# Reviewing a minibinder for a bacterial Hint domain

The binder covers a surface of short strands and flanking loops on a bacterial Hedgehog/Intein (Hint) domain-containing protein, where nonpolar side chains lie among threonines and charged residues.

Target sequence: MTIQAGDILSYSGEKTTIATEPLKSYLETRSDVGFIYKSTALVRGYIGTWEIKSKKLYLVSLAGFIENNEKVDLNYLFPNKTEVFADWFSGDIRIPEGELLEKINLGYASVFEKDRILTIKEGILISETVKNNTKSNNINHN

Starting 72-residue minibinder: QDEEDEALDFFYDALDDGEIDEDITYEELEDILEDIAKYLEDKGRSDSYTFQVKQFFIYAYFMYLFEVQENQ

A model of the two together, with the target as the first chain:
Amino acid sequence: MTIQAGDILSYSGEKTTIATEPLKSYLETRSDVGFIYKSTALVRGYIGTWEIKSKKLYLVSLAGFIENNEKVDLNYLFPNKTEVFADWFSGDIRIPEGELLEKINLGYASVFEKDRILTIKEGILISETVKNNTKSNNINHN
Amino acid sequence: QDEEDEALDFFYDALDDGEIDEDITYEELEDILEDIAKYLEDKGRSDSYTFQVKQFFIYAYFMYLFEVQENQ
Repeated sequence: MTIQAGDILSYSGEKTTIATEPLKSYLETRSDVGFIYKSTALVRGYIGTWEIKSKKLYLVSLAGFIENNEKVDLNYLFPNKTEVFADWFSGDIRIPEGELLEKINLGYASVFEKDRILTIKEGILISETVKNNTKSNNINHN
Repeated sequence: QDEEDEALDFFYDALDDGEIDEDITYEELEDILEDIAKYLEDKGRSDSYTFQVKQFFIYAYFMYLFEVQENQ
């Protein structure tokens, strides 16, 4: 019931939603920022739009609501920037692909046949792999 | 992108038809998304394609709320 709407990524001429929140760890350092709940599908209260170009992950736009339903954009978090290199982010950007194997109504937890994994280290794309979940599903030993 | 384009078509049709506005409940939004999913499944779209169309539809709705915001 609470599957979340993902941020948007443009990479290699393709545009997709992602099952990772690259802005989350940055926001944890910003005690002055409180995005408000807007729907059960968007508990975080914002959507970021990202680009990967020349192996670098950029935040290129932001749409969010804060206290008193005030609208904010990228300038709110990063004044006078048209794009921001995401040097705070290290982790995997997950893009589900193929058939749905298990629907899980919690965030981004649903299991698809495959995950495209973009591994980011301090904003730099260092690898791109495809994880096949069908073999793991067949074994299913937790 | 095909998923985004199709989602925008669905969204603007729903907006034009009055099925969606700034006061729609989440339950009503989920009903629209389920209808879209059934349509796409009948057209033979993959589960991940259908998932992405639903995601872009929700994005379009969020941006609609953002545009009609209350702080003016």

Binder helix 3 supplies most of the interface, running from target G98 and E99, past T17 and I8, to F65 and K71. Helix 1 reaches target K15, and helix 2 meets the target loop around T40. All structures here, and all gains, losses and ties, are computed estimates rather than measurements. Each mutant is made from, and compared with, the working design, meaning the best so far.

## 1. F51G/L65Q/N71H

In helix 3, binder F51 rests against target F112, while L65 grazes target F65. N71, in the binder's tail, brushes target E70 and K71. The mutant underperforms badly in silico.

G51 and H71 hold no lasting contacts, although the Q65 backbone bonds to target K71. Glycine may remove packing and loosen the helix, but the three effects cannot be separated.

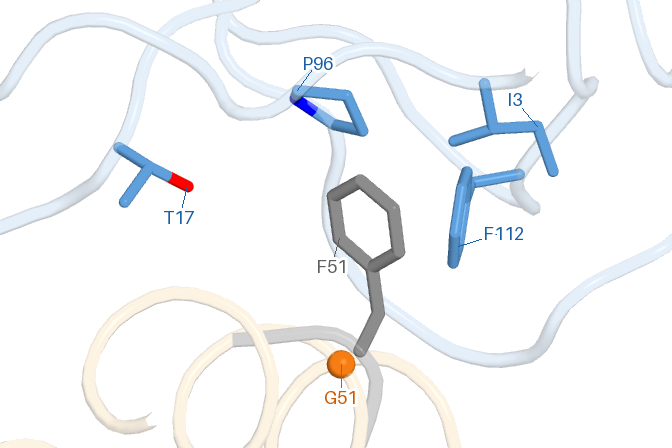
F51G near target P96 and F112, with the old side chain gray, the new one orange and target residues blue. These views use one predicted model apiece and draw its polar contacts as dashes; the discussion ignores those that don't recur across predictions.

## 2. F66L

Late in helix 3, binder F66 lies against target A63, F65, K71 and V72, and its backbone hydrogen-bonds to that lysine. Leucine is expected to hurt greatly.

L66 loses the bond and the contact with target V72. This patch seems to need a larger, flatter side chain.

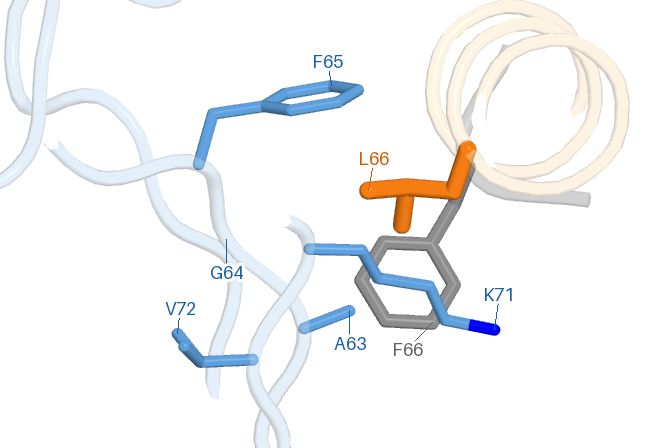
F66L beside target A63, F65, K71 and V72.

## 3. F66Y

The same binder phenylalanine, spanning target A63 to V72, receives a hydroxyl. The result is superior by the score and becomes the working design.

Y66 keeps the old contacts and adds a hydrogen bond to the backbone of target V72. Pairing ring packing with a polar anchor probably explains the gain.

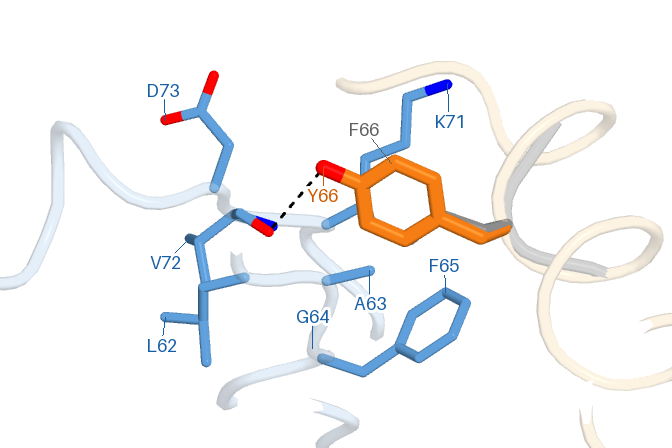
F66Y with target A63, F65, K71 and V72.

## 4. S48Y/Q69Y/N71T

Binder S48, early in helix 3, bonds to the target G98 backbone and touches target E97 and F112. In the tail, Q69 meets target F65, N69 and K71, while N71 meets target E70 and K71. This combination is far inferior by the score.

The tyrosines find new hydrogen bonds, Y48 to target T16 and Y69 to target K38. However, the bonds to target G98 vanish and T71 disengages, suggesting that the original backbone interactions are worth more.

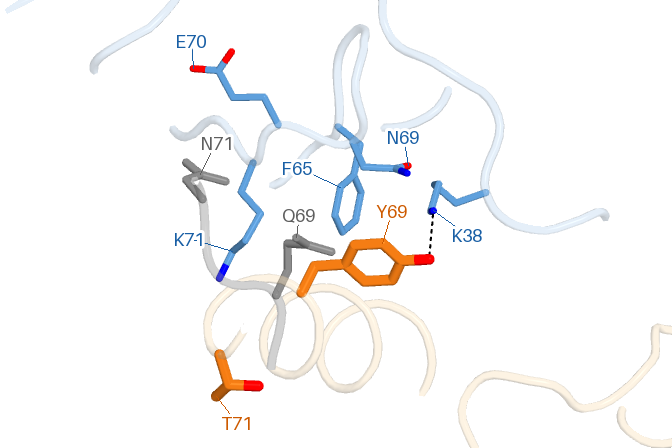
Q69Y and N71T near target K38, F65, N69, E70 and K71.

## 5. E4W/E34W

Binder E4, in helix 1, forms a salt bridge with target K15, whereas E34, in helix 2, has no regular partner. Together the tryptophans are expected to hurt.

W4 still touches target K15 but cannot pair with its charge, and W34 engages nothing. The missing bridge is a plausible cause.

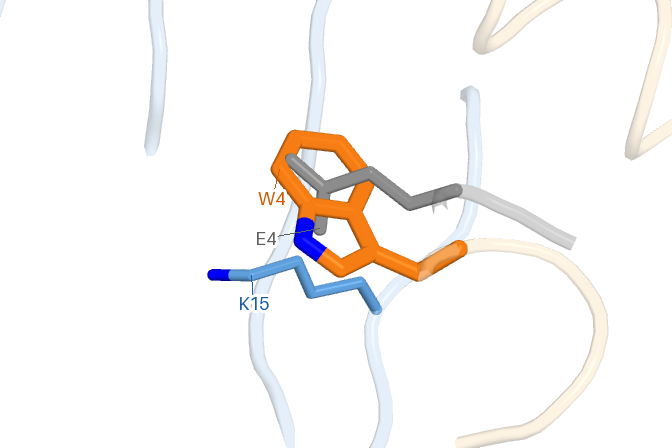
E4W beside target K15.

## 6. E4W

Here only binder E4, the salt-bridge partner of target K15, changes. The single mutant underperforms in silico.

W4 spreads over target I8, K15, T16 and T17, while binder Q52 and F56 lose some packing there. The added bulk apparently competes with neighbors and fails to replace the charge pair.

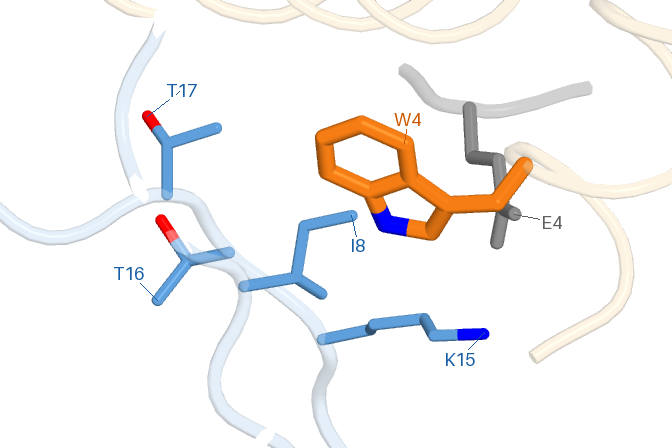
E4W with target I8, K15, T16 and T17.

## 7. I58L/Y66W

In helix 3, binder I58 touches target A5 and A41, and Y66 covers the patch around target F65 and V72. The pair outperforms the working design in silico and is carried forward.

L58 retains only target A5. W66 extends to target G64 and D73, bonding to the backbones of target G64 and V72. The broad indole is the likelier contributor, although neither substitution is tested alone.

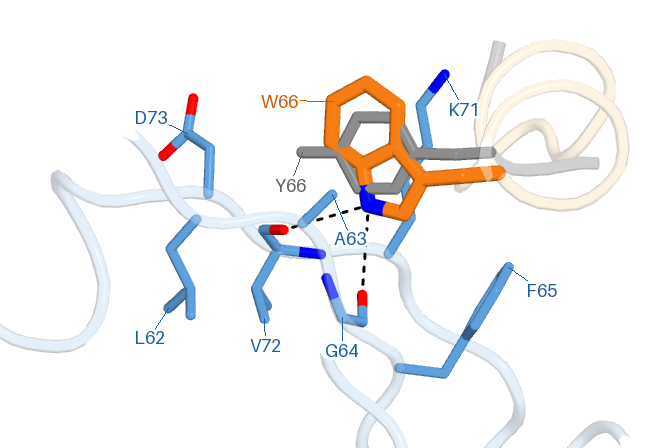
Y66W among target G64, F65, K71, V72 and D73.

## 8. Y26P/F56M/L65H

Binder Y26, in helix 2, contacts target T2 and T40. In helix 3, F56 covers target I8 and K15 through T17, while L65 skims target K38 and F65. By the score, this mutant is inferior.

P26 loses target T2, M56 loses target I8, and H65 stays peripheral. Either reduced packing or proline's strain on a helix could be responsible.

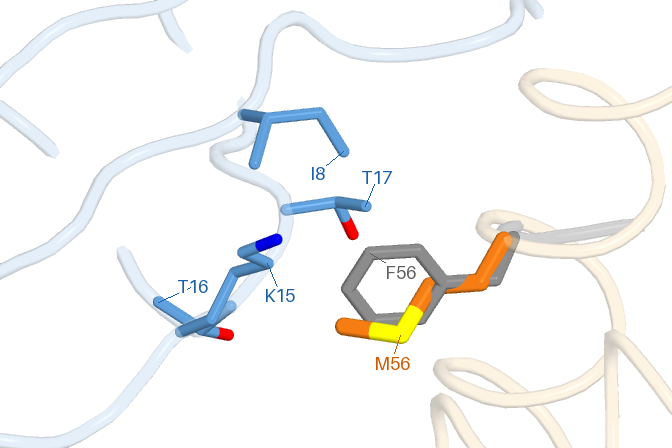
F56M against target I8, K15, T16 and T17.

## 9. F62T/N71Y

Binder F62, in helix 3, nestles among target L42, Y46, I47, A63 and F65. Tail residue N71 touches target E70 and bonds to the target K71 backbone. These substitutions are expected to hurt.

T62 reaches only target I47, and Y71 leans on target K71 without the bond. A small polar residue probably underfills the hydrophobic site, though the tail may share the blame.

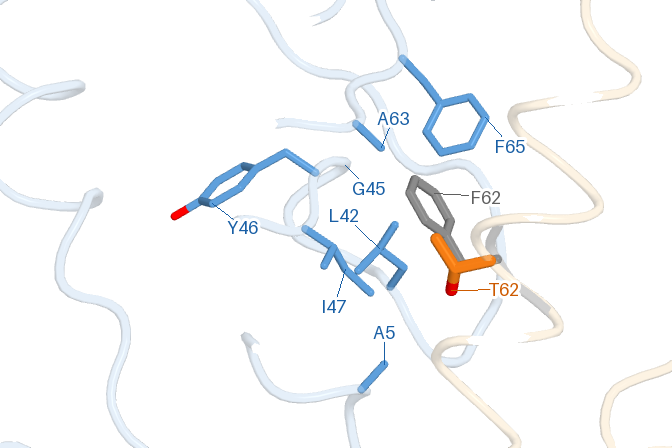
F62T near target L42, Y46, I47, A63 and F65.

## 10. Y26N/E67D

Binder Y26 sits on target T2 and T40, and E67, in helix 3, bonds through its backbone to target K71. The mutant roughly ties in silico and is not adopted.

N26 keeps target T40 and hydrogen-bonds to target S39, perhaps offsetting the lost ring. D67 preserves the backbone bond, which needs no particular side chain.

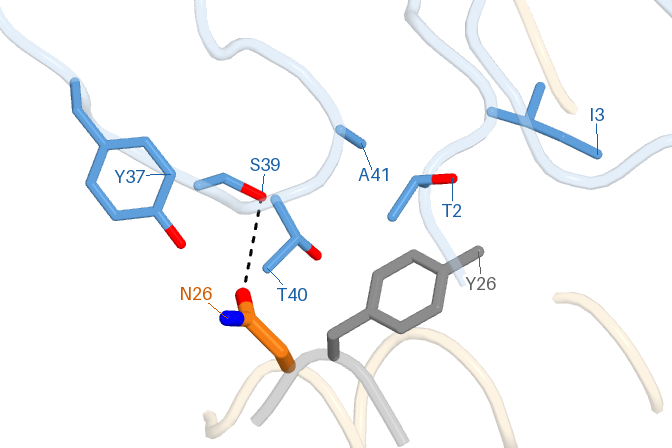
Y26N beside target T2, S39 and T40.

## 11. E4D/E30L

Binder E4 pairs with target K15, while E30, in helix 2, lacks a persistent contact. Little change is expected, and the working design stands.

D4 maintains the salt bridge, and L30 only grazes target I3. Set beside E4W, this suggests that charge matters more than reach at position 4.

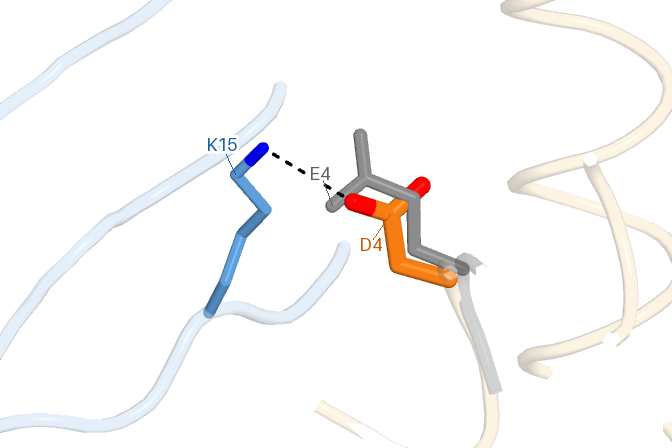
E4D next to target K15.

## 12. E70D

The binder's own E70, in the tail, has no stable target partner. Shortening it leaves the design about level by the score, so glutamate stays.

D70 is equally unengaged, as fits a conservative change outside the interface.

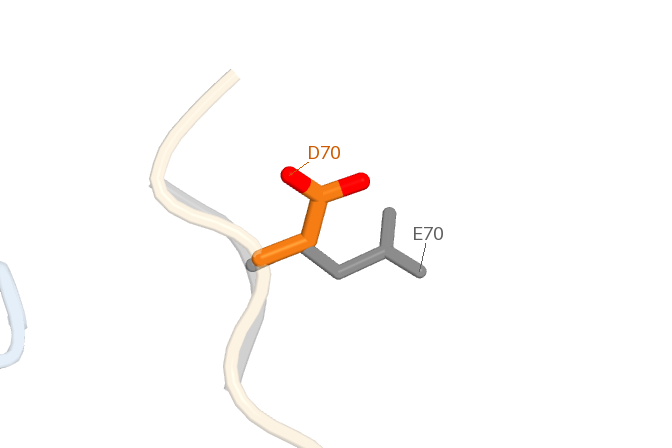
E70D, with no target residue near enough to draw.

## 13. D17N/F51Y/Q55N

Binder D17, in helix 1, makes no sustained contact, and F51 touches target P96 and F112. Q55, in helix 3, touches target T17 and bonds to the target Q4 backbone. In silico, the mutant underperforms.

N17 remains free and Y51 keeps both partners, but N55 shifts its hydrogen bond to target T17. The shorter amide may fall short of a useful backbone anchor, although its effect is not isolated.

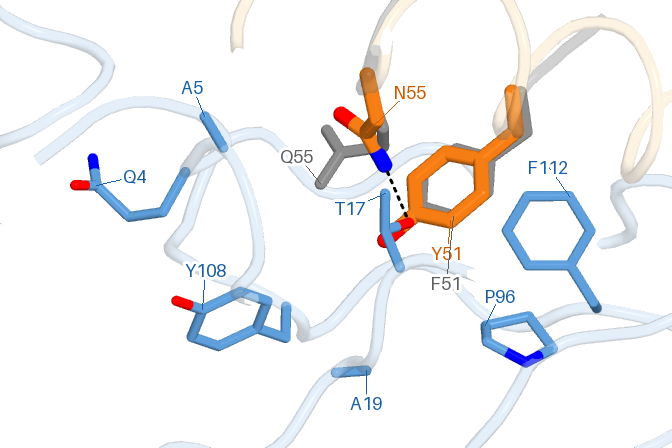
Q55N and F51Y with target Q4, T17, P96 and F112.

## 14. Y26R/Q52N

Binder Y26 lies on target T2 and T40. Q52, in helix 3, hydrogen-bonds to target T16 and T17, including the latter's backbone. Replacing both is expected to hurt severely.

R26 loses steady contact, and N52 trades the threonine bonds for contact with target F112. That network probably needs glutamine's length, though arginine may also contribute to the loss.

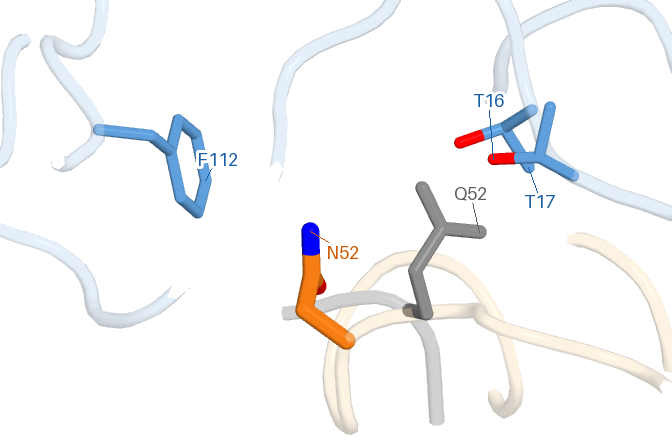
Q52N near target T16, T17 and F112.

## 15. Y26D/S46E/V53A

Binder Y26 again starts against target T2 and T40. Neither loop residue S46 nor V53, in helix 3, regularly meets the target. This mutant is superior by the score, and all three substitutions are kept.

D26 hydrogen-bonds to target S39 and T40, including the T40 backbone, while binder L29, E30 and L33 settle against target M1. A53 stays unengaged, and E46 sits near the like-charged target E99. Aspartate's fit to the hydroxyl-rich loop is the most plausible benefit, but remains an inference.

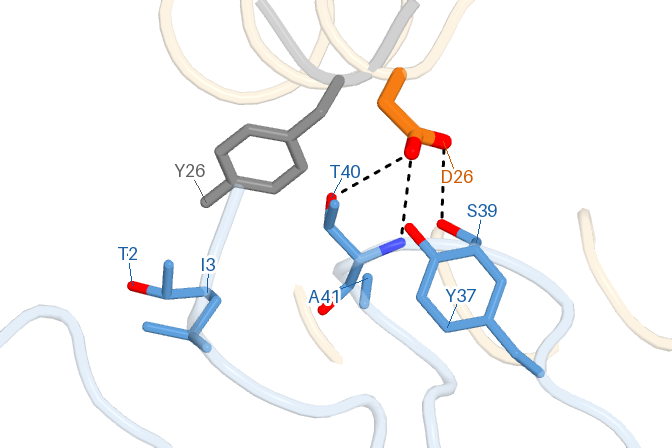
Y26D with target T2, S39 and T40.

## 16. D47N/F56Y

Early in helix 3, binder D47 bonds to the target L100 backbone despite lying near acidic target E99. Binder F56 covers target I8 and K15 through T17. The pair proves inferior by the score.

N47 removes the repulsion but loses the bond. Y56 bonds to the backbones of target K15 and T16 but no longer packs against them. Either exchange could be unfavorable.

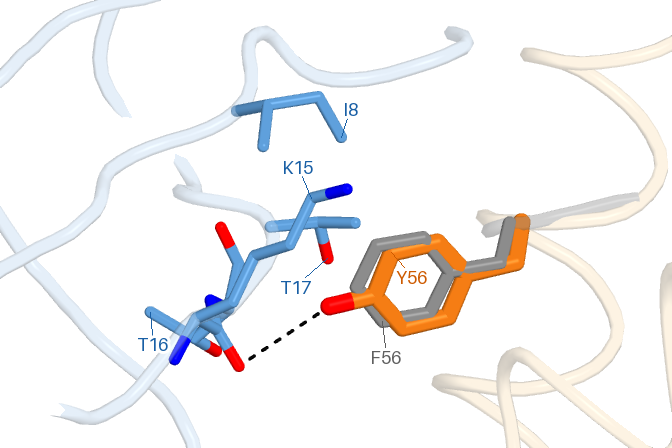
F56Y beside target I8, K15, T16 and T17.

## 17. F51Q

Binder F51 rests on target P96 and F112. Glutamine performs about equally in silico and is not carried forward.

Q51 retains target F112, and binder Q55 gains contacts with target A5 and G6. The ring therefore seems dispensable, so the loss with F51G/L65Q/N71H may reflect glycine itself or the accompanying substitutions.

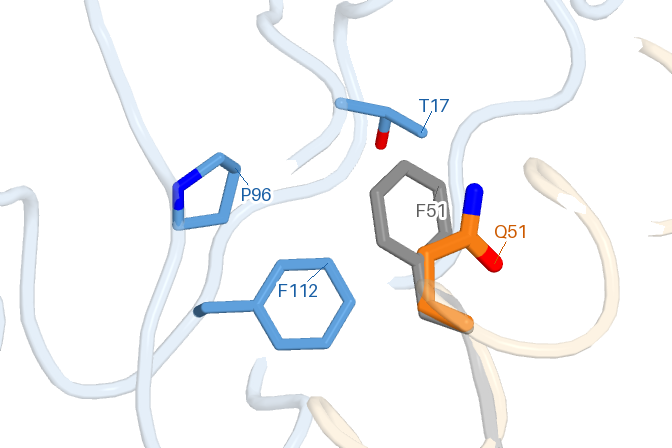
F51Q near target T17, P96 and F112.

## The resulting design

Mutant 15 is the overall best. It carries Y26D/S46E/V53A/I58L/F66W, far outperforms the starting binder in silico, and has a confidently predicted interface.

Final sequence: QDEEDEALDFFYDALDDGEIDEDITDEELEDILEDIAKYLEDKGREDSYTFQAKQFFLYAYFMYLWEVQENQ

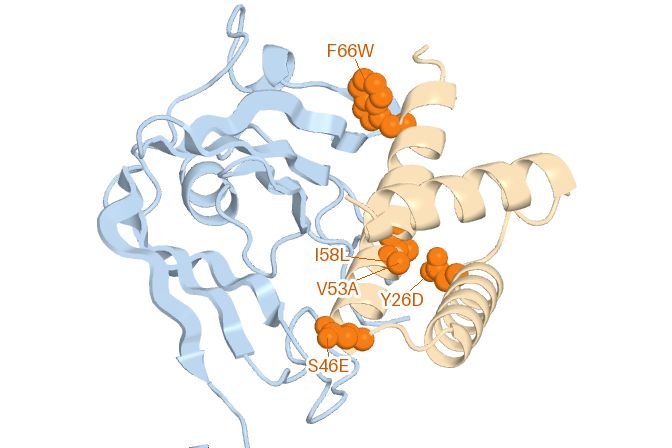
The final complex, with the target pale blue, the binder pale orange and substituted side chains as orange spheres.

## What this target wants

The predictions favor a helix 3 that combines aromatic packing with hydrogen bonds to the target's backbone. The clearest case is binder position 66, where a large ring with a hydrogen-bond donor suits the patch around target F65 and V72. They also favor an acid at position 4 facing target K15. Evidence from combined substitutions supports binder F56 and F62 on the nonpolar surfaces, small S48 beside target G98, full-length glutamines at 52 and 55, and D26 against target S39 and T40.

Binder position 51 tolerates glutamine, and 67 and 70 tolerate aspartate. The predictions argue against leucine at 66 and tryptophan at 4, and less directly against glycine or proline in the contacting helices. Extra contacts are a poor guide when they cost an existing salt bridge or backbone hydrogen bond.